Interviewer: A phenylalanine on a target loop, the second of an adjacent pair, sits among the framework and CDR side chains of our starting nanobody. The target is a 2Fe-2S ferredoxin-type domain-containing protein from Pseudobdellovibrionaceae.

Its sequence is: MVSSKRLQIKGFFSALEITAGDNLLDTLNANNVGIYQSCGANGSCTTCRVFILKGLENCSPRTEIEAERADERGFEDNERLACQTQVFGDIEIEIVNLEIE

The nanobody starts as: QVQLVESGGGLVQAGGSLTLSCVASGRTSDIFEKGWFRQAPGKEREFVAAILKNGSFRNYADSVKGRFTISRDDAKNTVYLQMNSLKPEETAVYYCAAIEMYSKYPSKDPTDYWGQGTQVTVSS

Predicted starting complex, target first:
Amino acid sequence: MVSSKRLQIKGFFSALEITAGDNLLDTLNANNVGIYQSCGANGSCTTCRVFILKGLENCSPRTEIEAERADERGFEDNERLACQTQVFGDIEIEIVNLEIE
Amino acid sequence: QVQLVESGGGLVQAGGSLTLSCVASGRTSDIFEKGWFRQAPGKEREFVAAILKNGSFRNYADSVKGRFTISRDDAKNTVYLQMNSLKPEETAVYYCAAIEMYSKYPSKDPTDYWGQGTQVTVSS
């Protein structure tokens, strides 16, 4: 389909494809990018944290539960939980807790 | 400092196969990703394939998917590129590349290293 966008990850030689509207964590998992997600993607922990280095305007707003975690932990404006983020345009991210099996 | 040395290039008939090797030496413990790029005469260097530190993630250029396979042997600090069903347009110098990135040192830009290249020539 024509709605593919670029997902660039810091330290990766090549970008991944993400379909507009797709969840960021689901896309990372589908591509076997090992990101920690200890809470089963429900937003109750912060192990799936990423920094949006470029294209933050292309990300869905924080959900209520993400916003609570952001306040509790003092997240930067560009610091998001991948499990709570949908992507609608090109982005570049840095993964905080990358687990490489 | 990391050094990368490619080998395995050569002349092959279209439809044939080659395996490239890239041996890393020096301080390799912080190498995050290794990959292969290629540059044909008069063209820009292009991405071919990449593999993360422990092999869990592999990515390929669309033009080589299903025909090329990247793999690694950590005991030998070596990454391989198996190239099958080679086409004449894949004639190029193939370069090994590595990215050094420290997971414990936030905000550091990655450092990349490049090998000298190995020539692959695919005749029709």

How do they fit together?

Designer: Every structure and binding change here is a computational prediction, not an observation. Numbering runs sequentially along each chain, with no antibody scheme. Target Phe13 is surrounded by binder Phe37, Phe47, Ala50, Ala97 and Ile99, while binder Glu33 hydrogen-bonds to its backbone. Nearby, CDR3 meets target Lys10, and CDR1 and CDR2 reach the target's C-terminal tail.

Interviewer: What does Phe32Val + Ala50Tyr + Ser56Asn do?

Designer: It is predicted to be very harmful, and no reliable pose emerges. In CDR1, Phe32 rests against target Gly11, Phe12, Leu98 and Ile100. In CDR2, Ala50 meets target Phe13 and Ser56 grazes target Asn32. Valine may leave a gap, or tyrosine may crowd Phe13, but their effects can't be separated.

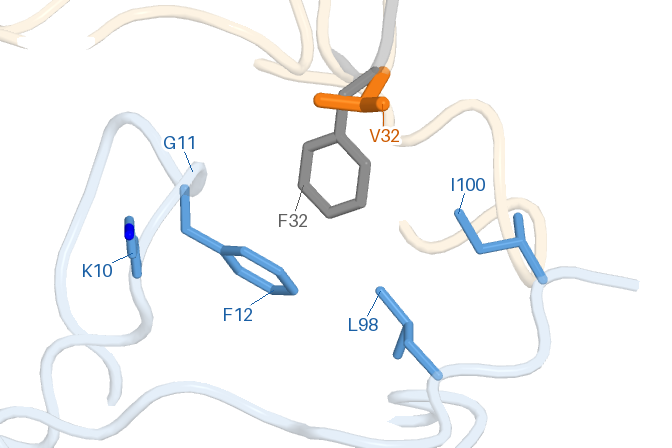
Phe32Val laid onto the earlier pose near target Phe12, Leu98 and Ile100, with the old side chain gray, the new one orange and target residues blue. Throughout, dashed lines are the polar contacts of just the one model drawn; only those that persist from model to model count as bonds in the text.

Interviewer: And Asn54Ser + Met101Leu + Lys108Tyr?

Designer: Predicted affinity is about the same, so the starting design remains the running best. In CDR3, Tyr108 adds packing and hydrogen bonds along target Glu94 and Ile95, and residue 101 shifts from target Lys10 to Ile100. In CDR2, Ser54 loses asparagine's hydrogen bond to the target's Ile100 backbone. Gains and losses may cancel.

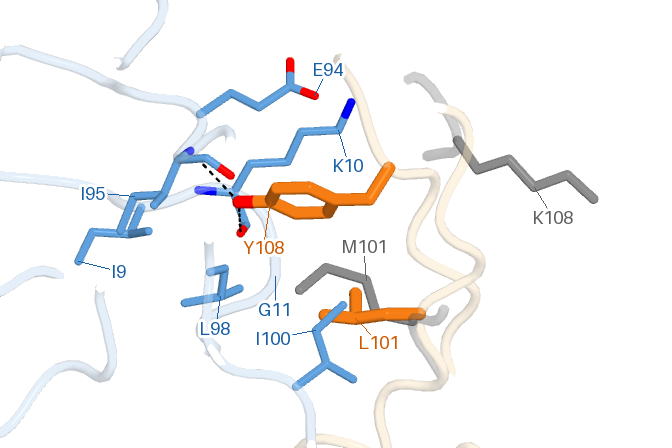
Lys108Tyr and Met101Leu near target Lys10, Glu94, Ile95 and Ile100, with the old binder laid onto the new pose.

Interviewer: How about Lys34Phe + Ala98Trp + Ile99His?

Designer: The modelled interface deteriorates sharply, leaving no convincing placement. Lys34 in CDR1 and Ala98 in CDR3 only skim target Phe13, whereas binder Ile99 lies against both it and target Gly11. Two bulky rings and a more polar histidine plausibly disrupt that pocket.

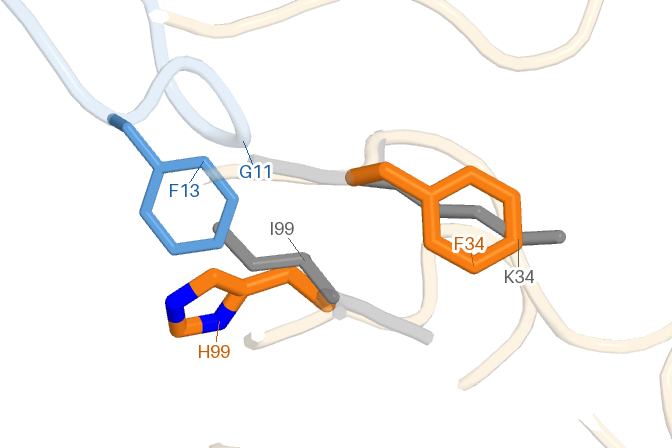
Ile99His and Lys34Phe laid onto the earlier pose beside target Gly11 and Phe13.

Interviewer: What happens with Ser103Arg + Lys108Tyr + Pro110Val, all in CDR3?

Designer: This variant is expected to be a stronger binder and becomes the running best. Binder Ser103 has no steady partner, but arginine is long enough to hydrogen-bond to the backbone of target Val96 and Leu98 and lean on Ile100. Binder Tyr108 keeps the backbone bond to target Lys10, bonds to the Ile95 backbone and spreads over Lys10, Glu94, Ile95 and Leu98. Binder Val110 touches target Lys10 as proline does. The added grip probably outweighs binder Asn54's lost packing on the tail, though no single mutation can take the credit.

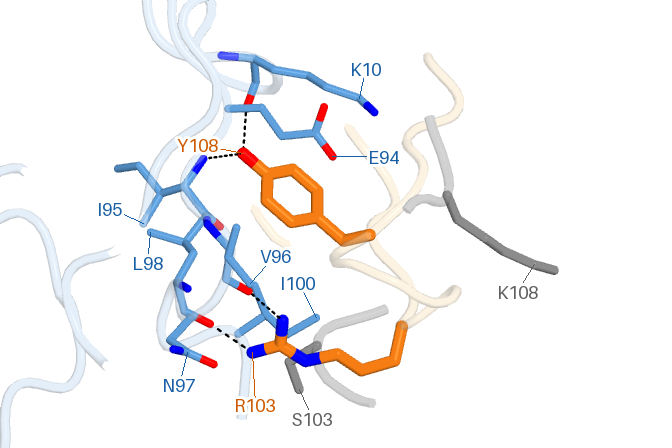
Lys108Tyr and Ser103Arg near target Lys10, Ile95, Val96 and Leu98, with the old binder laid onto the new pose.

Interviewer: On that design, what does Lys53Tyr do?

Designer: Predicted affinity is lower. Lys53 in CDR2 only brushes target Glu101, while tyrosine packs against it and bonds to its backbone. However, binder Phe32 trades target Ile100 for Gly11. Removing a positive charge near the acidic end of the target may also cost more than the ring gains.

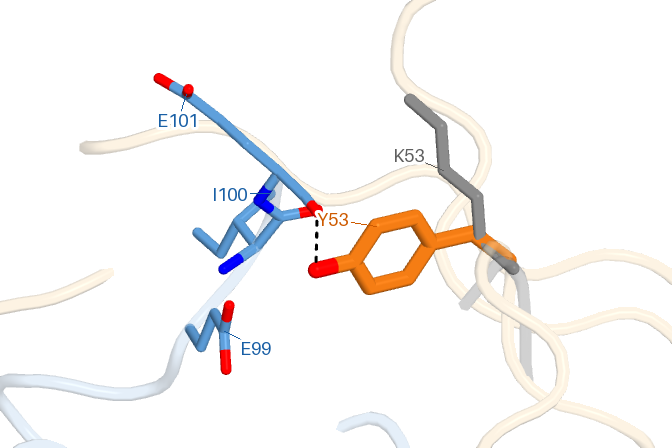
Lys53Tyr beside target Glu99, Ile100 and Glu101.

Interviewer: And the combination Lys53Tyr + Asn59Gln + Met101Leu?

Designer: It is expected to be a weaker binder. Tyrosine again meets target Glu101, and Gln59 in CDR2 replaces a hydrogen bond to target Ser14 with packing. Binder Leu101 keeps target Ile100 but lacks methionine's reach to Gly11 and Leu98. Binder Arg103 also loses its bonds to the target backbone, suggesting a looser hold on the tail.

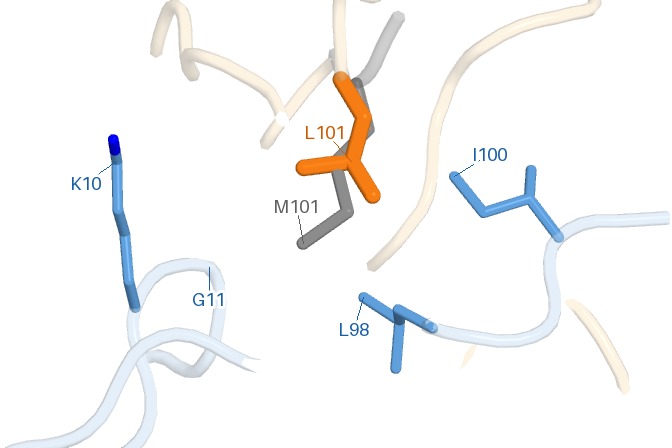
Met101Leu among target Lys10, Gly11, Leu98 and Ile100.

Interviewer: What about Pro106Leu?

Designer: That mutation is predicted to be harmful. Pro106 in CDR3 sits against target Phe51, which leucine only grazes. Binder Ser107 loses packing on target Glu94 and Val96, and binder Tyr108 on target Ile95. Proline's rigidity probably shapes the loop for its neighbours.

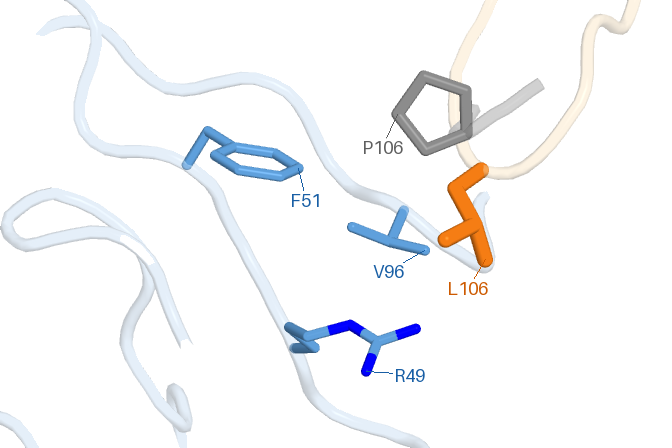
Pro106Leu near target Arg49, Phe51 and Val96.

Interviewer: How does Phe32Leu fare?

Designer: It is predicted to be harmless, but offers no clear gain and isn't kept. Leucine retains target Leu98 and Ile100 and exchanges Phe12 for Gly11. Elsewhere, binder Lys53 gains a salt bridge to target Glu101, while binder Met101 and Arg103 lose some packing. A sizeable hydrophobic side chain seems sufficient here, even without a ring.

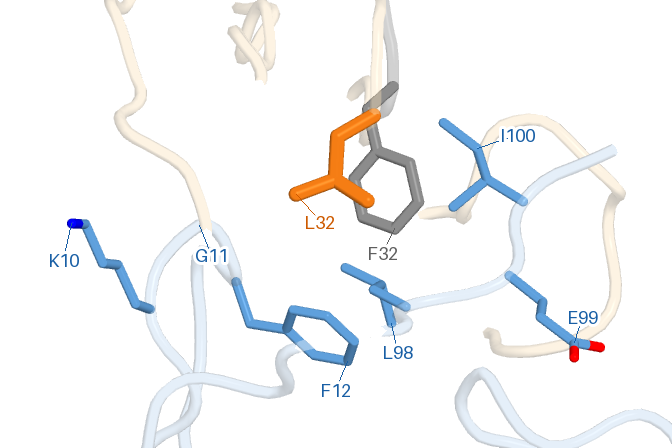
Phe32Leu among target Gly11, Phe12, Leu98 and Ile100.

Interviewer: What comes of Phe57Leu + Tyr102Gly + Tyr108Lys?

Designer: Predicted affinity is far lower, with no trustworthy pose. In the running best, binder Phe57 contacts target Phe12, Leu16 and Asn31, and Tyr102 in CDR3 lightly touches target Ile100. Lysine at binder position 108 removes the broadly packed ring, yet the starting design docks with lysine there. Something more is probably involved, perhaps glycine making CDR3 too flexible.

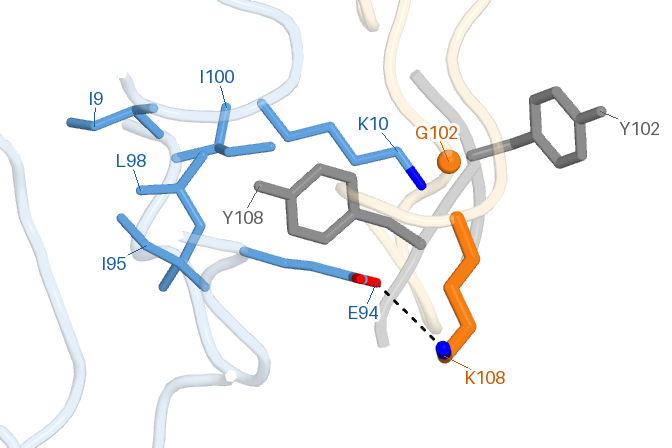
Tyr108Lys and Tyr102Gly with target Lys10, Glu94, Ile95, Leu98 and Ile100.

Interviewer: And Phe32Leu + Ser107Tyr + Tyr108Arg?

Designer: The modelled interface deteriorates. Binder Leu32 keeps phenylalanine's partners, so suspicion falls on CDR3. There, Tyr107 gives up serine's hydrogen bond to target Glu94 and reaches target Phe51, Leu53 and Asn78 instead. Binder Arg108 still makes backbone hydrogen bonds but no longer packs against target Lys10, Ile95 or Leu98, and binder Met101 loses its packing too. The new contacts apparently don't compensate.

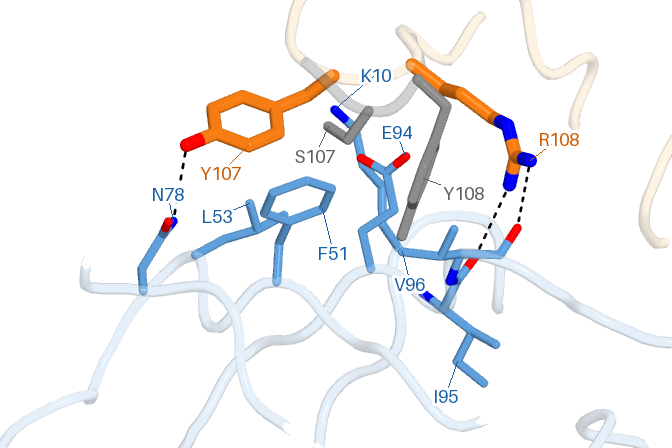
Tyr108Arg and Ser107Tyr near target Lys10, Phe51, Asn78 and Glu94, with the old binder laid onto the new pose.

Interviewer: What is the prediction for Gly35Asn + Tyr102Ser + Tyr108Gln?

Designer: A much weaker binder is expected, and it can't be placed with confidence. Gly35 in CDR1 borders target Phe13, where an added side chain might not fit. The binder also loses the same two tyrosines as in the Tyr102Gly variant, which hints that one or both matter without showing which.

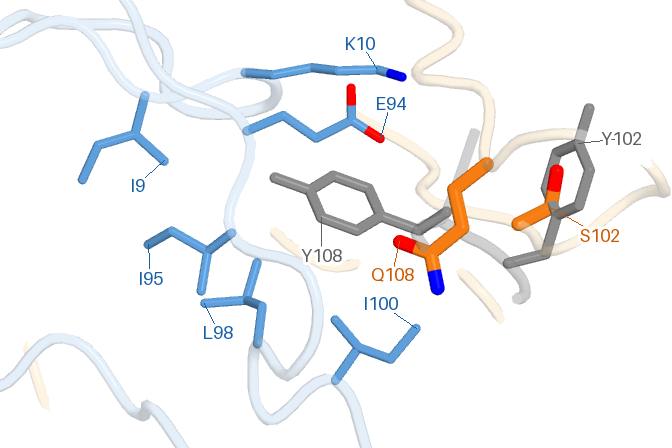
Tyr108Gln and Tyr102Ser laid onto the earlier pose near target Lys10, Ile95, Leu98 and Ile100.

Interviewer: How about Leu52Phe + Asn59Gln + Asp109Ser?

Designer: The modelled interface improves, making this the running best. In CDR2, Phe52 keeps leucine's contact with target Phe12, now between two aromatic rings. Binder Gln59 swaps the hydrogen bond to target Ser14 for packing there and a bond to the Ala15 backbone. In CDR3, Ser109 gives up a salt bridge to target Lys10. Other contacts go too, including binder Tyr108's bond to target Ile95. A better fit along the target loop may be responsible, but the contacts don't settle it.

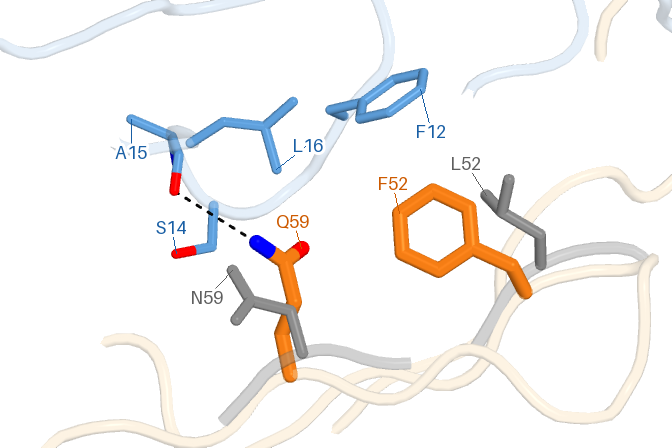
Asn59Gln and Leu52Phe along target Phe12, Ser14, Ala15 and Leu16.

Interviewer: What does Lys53Tyr do in this new setting?

Designer: It is predicted to be severely harmful, and the pose becomes uncertain. Binder Lys53 now hydrogen-bonds to the backbone of target Ile100 and lies against Glu101. With lysine more engaged than before, there may be more to lose by replacing it.

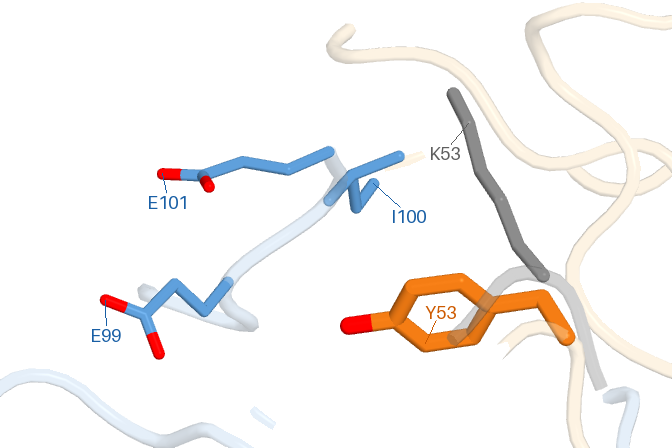
Lys53Tyr near target Glu99, Ile100 and Glu101.

Interviewer: And Phe57Leu by itself?

Designer: Predicted affinity is higher, and the mutation is carried forward. By now Phe57 in CDR2 only skims target Leu16 and Asn31, and leucine is similarly light on Phe12 and Asn31. Binder Phe32 regains target Leu98, while binder Gln59 loses packing on target Ser14. These shifts explain little, though a smaller side chain may let its neighbours settle. The earlier triple containing this mutation is thus a poor guide to its effect here.

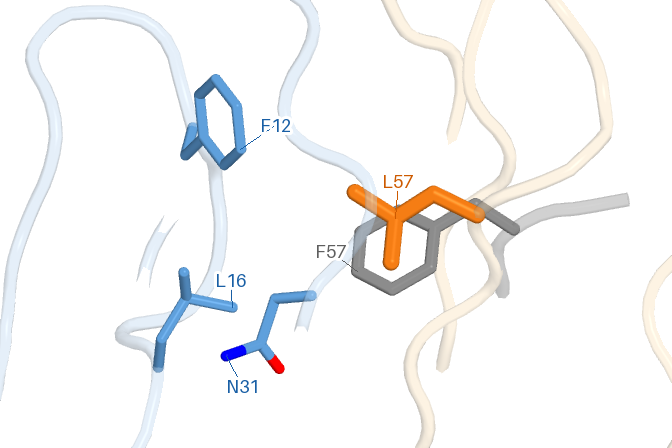
Phe57Leu beside target Phe12, Leu16 and Asn31.

Interviewer: What about Lys34Arg?

Designer: The modelled interface is essentially unchanged, so lysine stays. Both side chains are long and positive, and either residue makes only glancing contact with target Phe13.

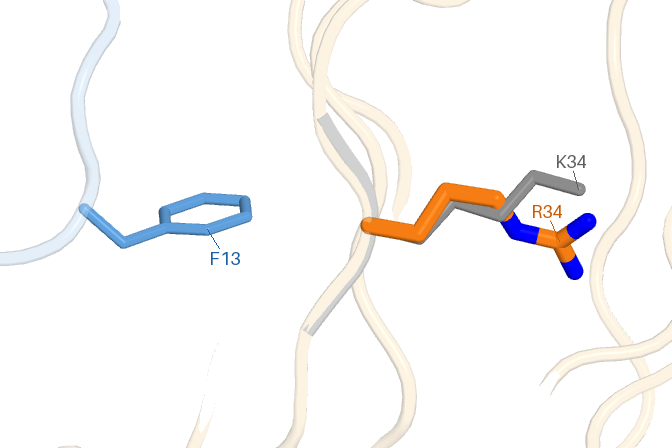
Lys34Arg next to target Phe13.

Interviewer: How does Glu33Leu + Lys34Arg + Lys53Tyr compare?

Designer: This variant is expected to bind more weakly. Leu33 in CDR1 still lies against target Phe12 and Phe13, but its side chain can't make glutamate's hydrogen bond to the Phe13 backbone. Binder Tyr53 bonds to the backbone of target Glu101 instead of Ile100, and binder Asp30 comes close to the like-charged Glu101. Binder Arg34 remains peripheral. Since Lys53Tyr is predicted to be harmful alone, the cost of Glu33Leu is unclear.

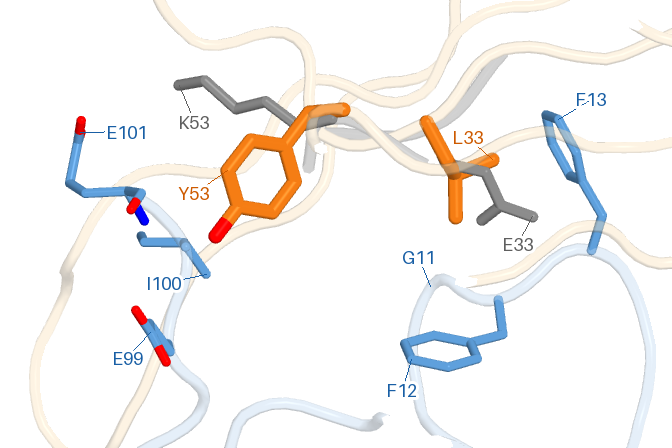
Glu33Leu and Lys53Tyr with target Phe12, Phe13, Ile100 and Glu101.

Interviewer: And Phe32Leu + Arg103Thr + Ser107Arg?

Designer: Predicted affinity is much lower. Binder Thr103 has no steady contact, forfeiting arginine's bonds to the backbone of target Val96 and Leu98. Binder Leu32 exchanges target Phe12 for Gly11, and binder Lys53 and Met101 lose tail contacts. Binder Arg107 gains a salt bridge with target Glu94 and touches Phe51, but leaves Val96. Releasing the tail plausibly outweighs that new charge pair.

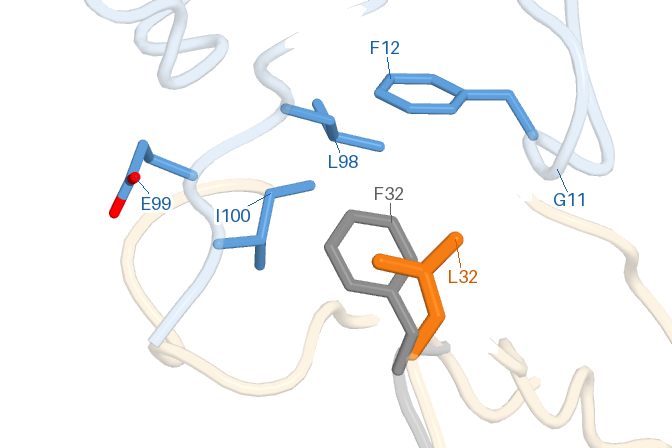
Phe32Leu near target Gly11, Phe12, Leu98 and Ile100.

Interviewer: Which design is best overall?

Designer: The one carrying Leu52Phe + Phe57Leu + Asn59Gln + Ser103Arg + Lys108Tyr + Asp109Ser + Pro110Val. Its interface is confidently modelled, and its predicted affinity is far higher than the starting design's.

Its sequence is: QVQLVESGGGLVQAGGSLTLSCVASGRTSDIFEKGWFRQAPGKEREFVAAIFKNGSLRQYADSVKGRFTISRDDAKNTVYLQMNSLKPEETAVYYCAAIEMYRKYPSYSVTDYWGQGTQVTVSS

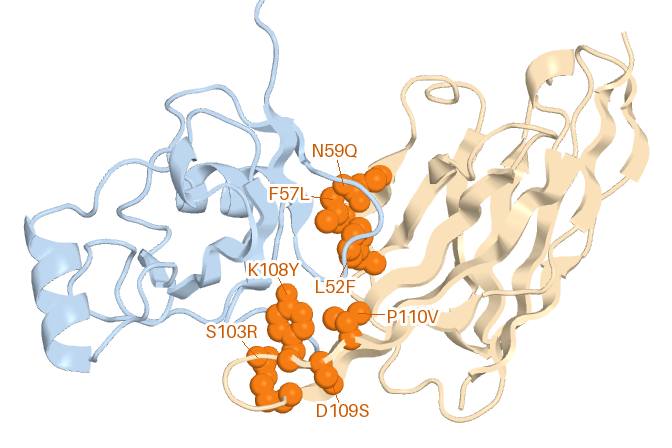
The whole final complex, with the target pale blue, the binder pale orange and side chains that differ from the start as orange spheres.

Interviewer: So what does this target want from a binder?

Designer: The predictions favor a hydrophobic pocket for target Phe13, built from binder Phe37, Phe47, Ala97 and Ile99, with Glu33 bonding to the target backbone. Beside it, binder Phe52 covers target Phe12, while phenylalanine or leucine at binder position 32 joins Met101 against target Leu98 and Ile100.

They also favor a hold on the target's last strand and tail. On the binder, that means long hydrogen-bond donors at Lys53 and Arg103, a rigid Pro106, a small polar Ser107 and a broad aromatic Tyr108. At the edge, leucine is preferred to phenylalanine at position 57.

The clearest things to avoid are tyrosine at binder position 53 and leucine at 106, each predicted to be harmful alone. Crowding the pocket around target Phe13, shortening binder Arg103 and removing binder Tyr102 and Tyr108 together also look unfavorable, though that evidence comes only from combined mutations.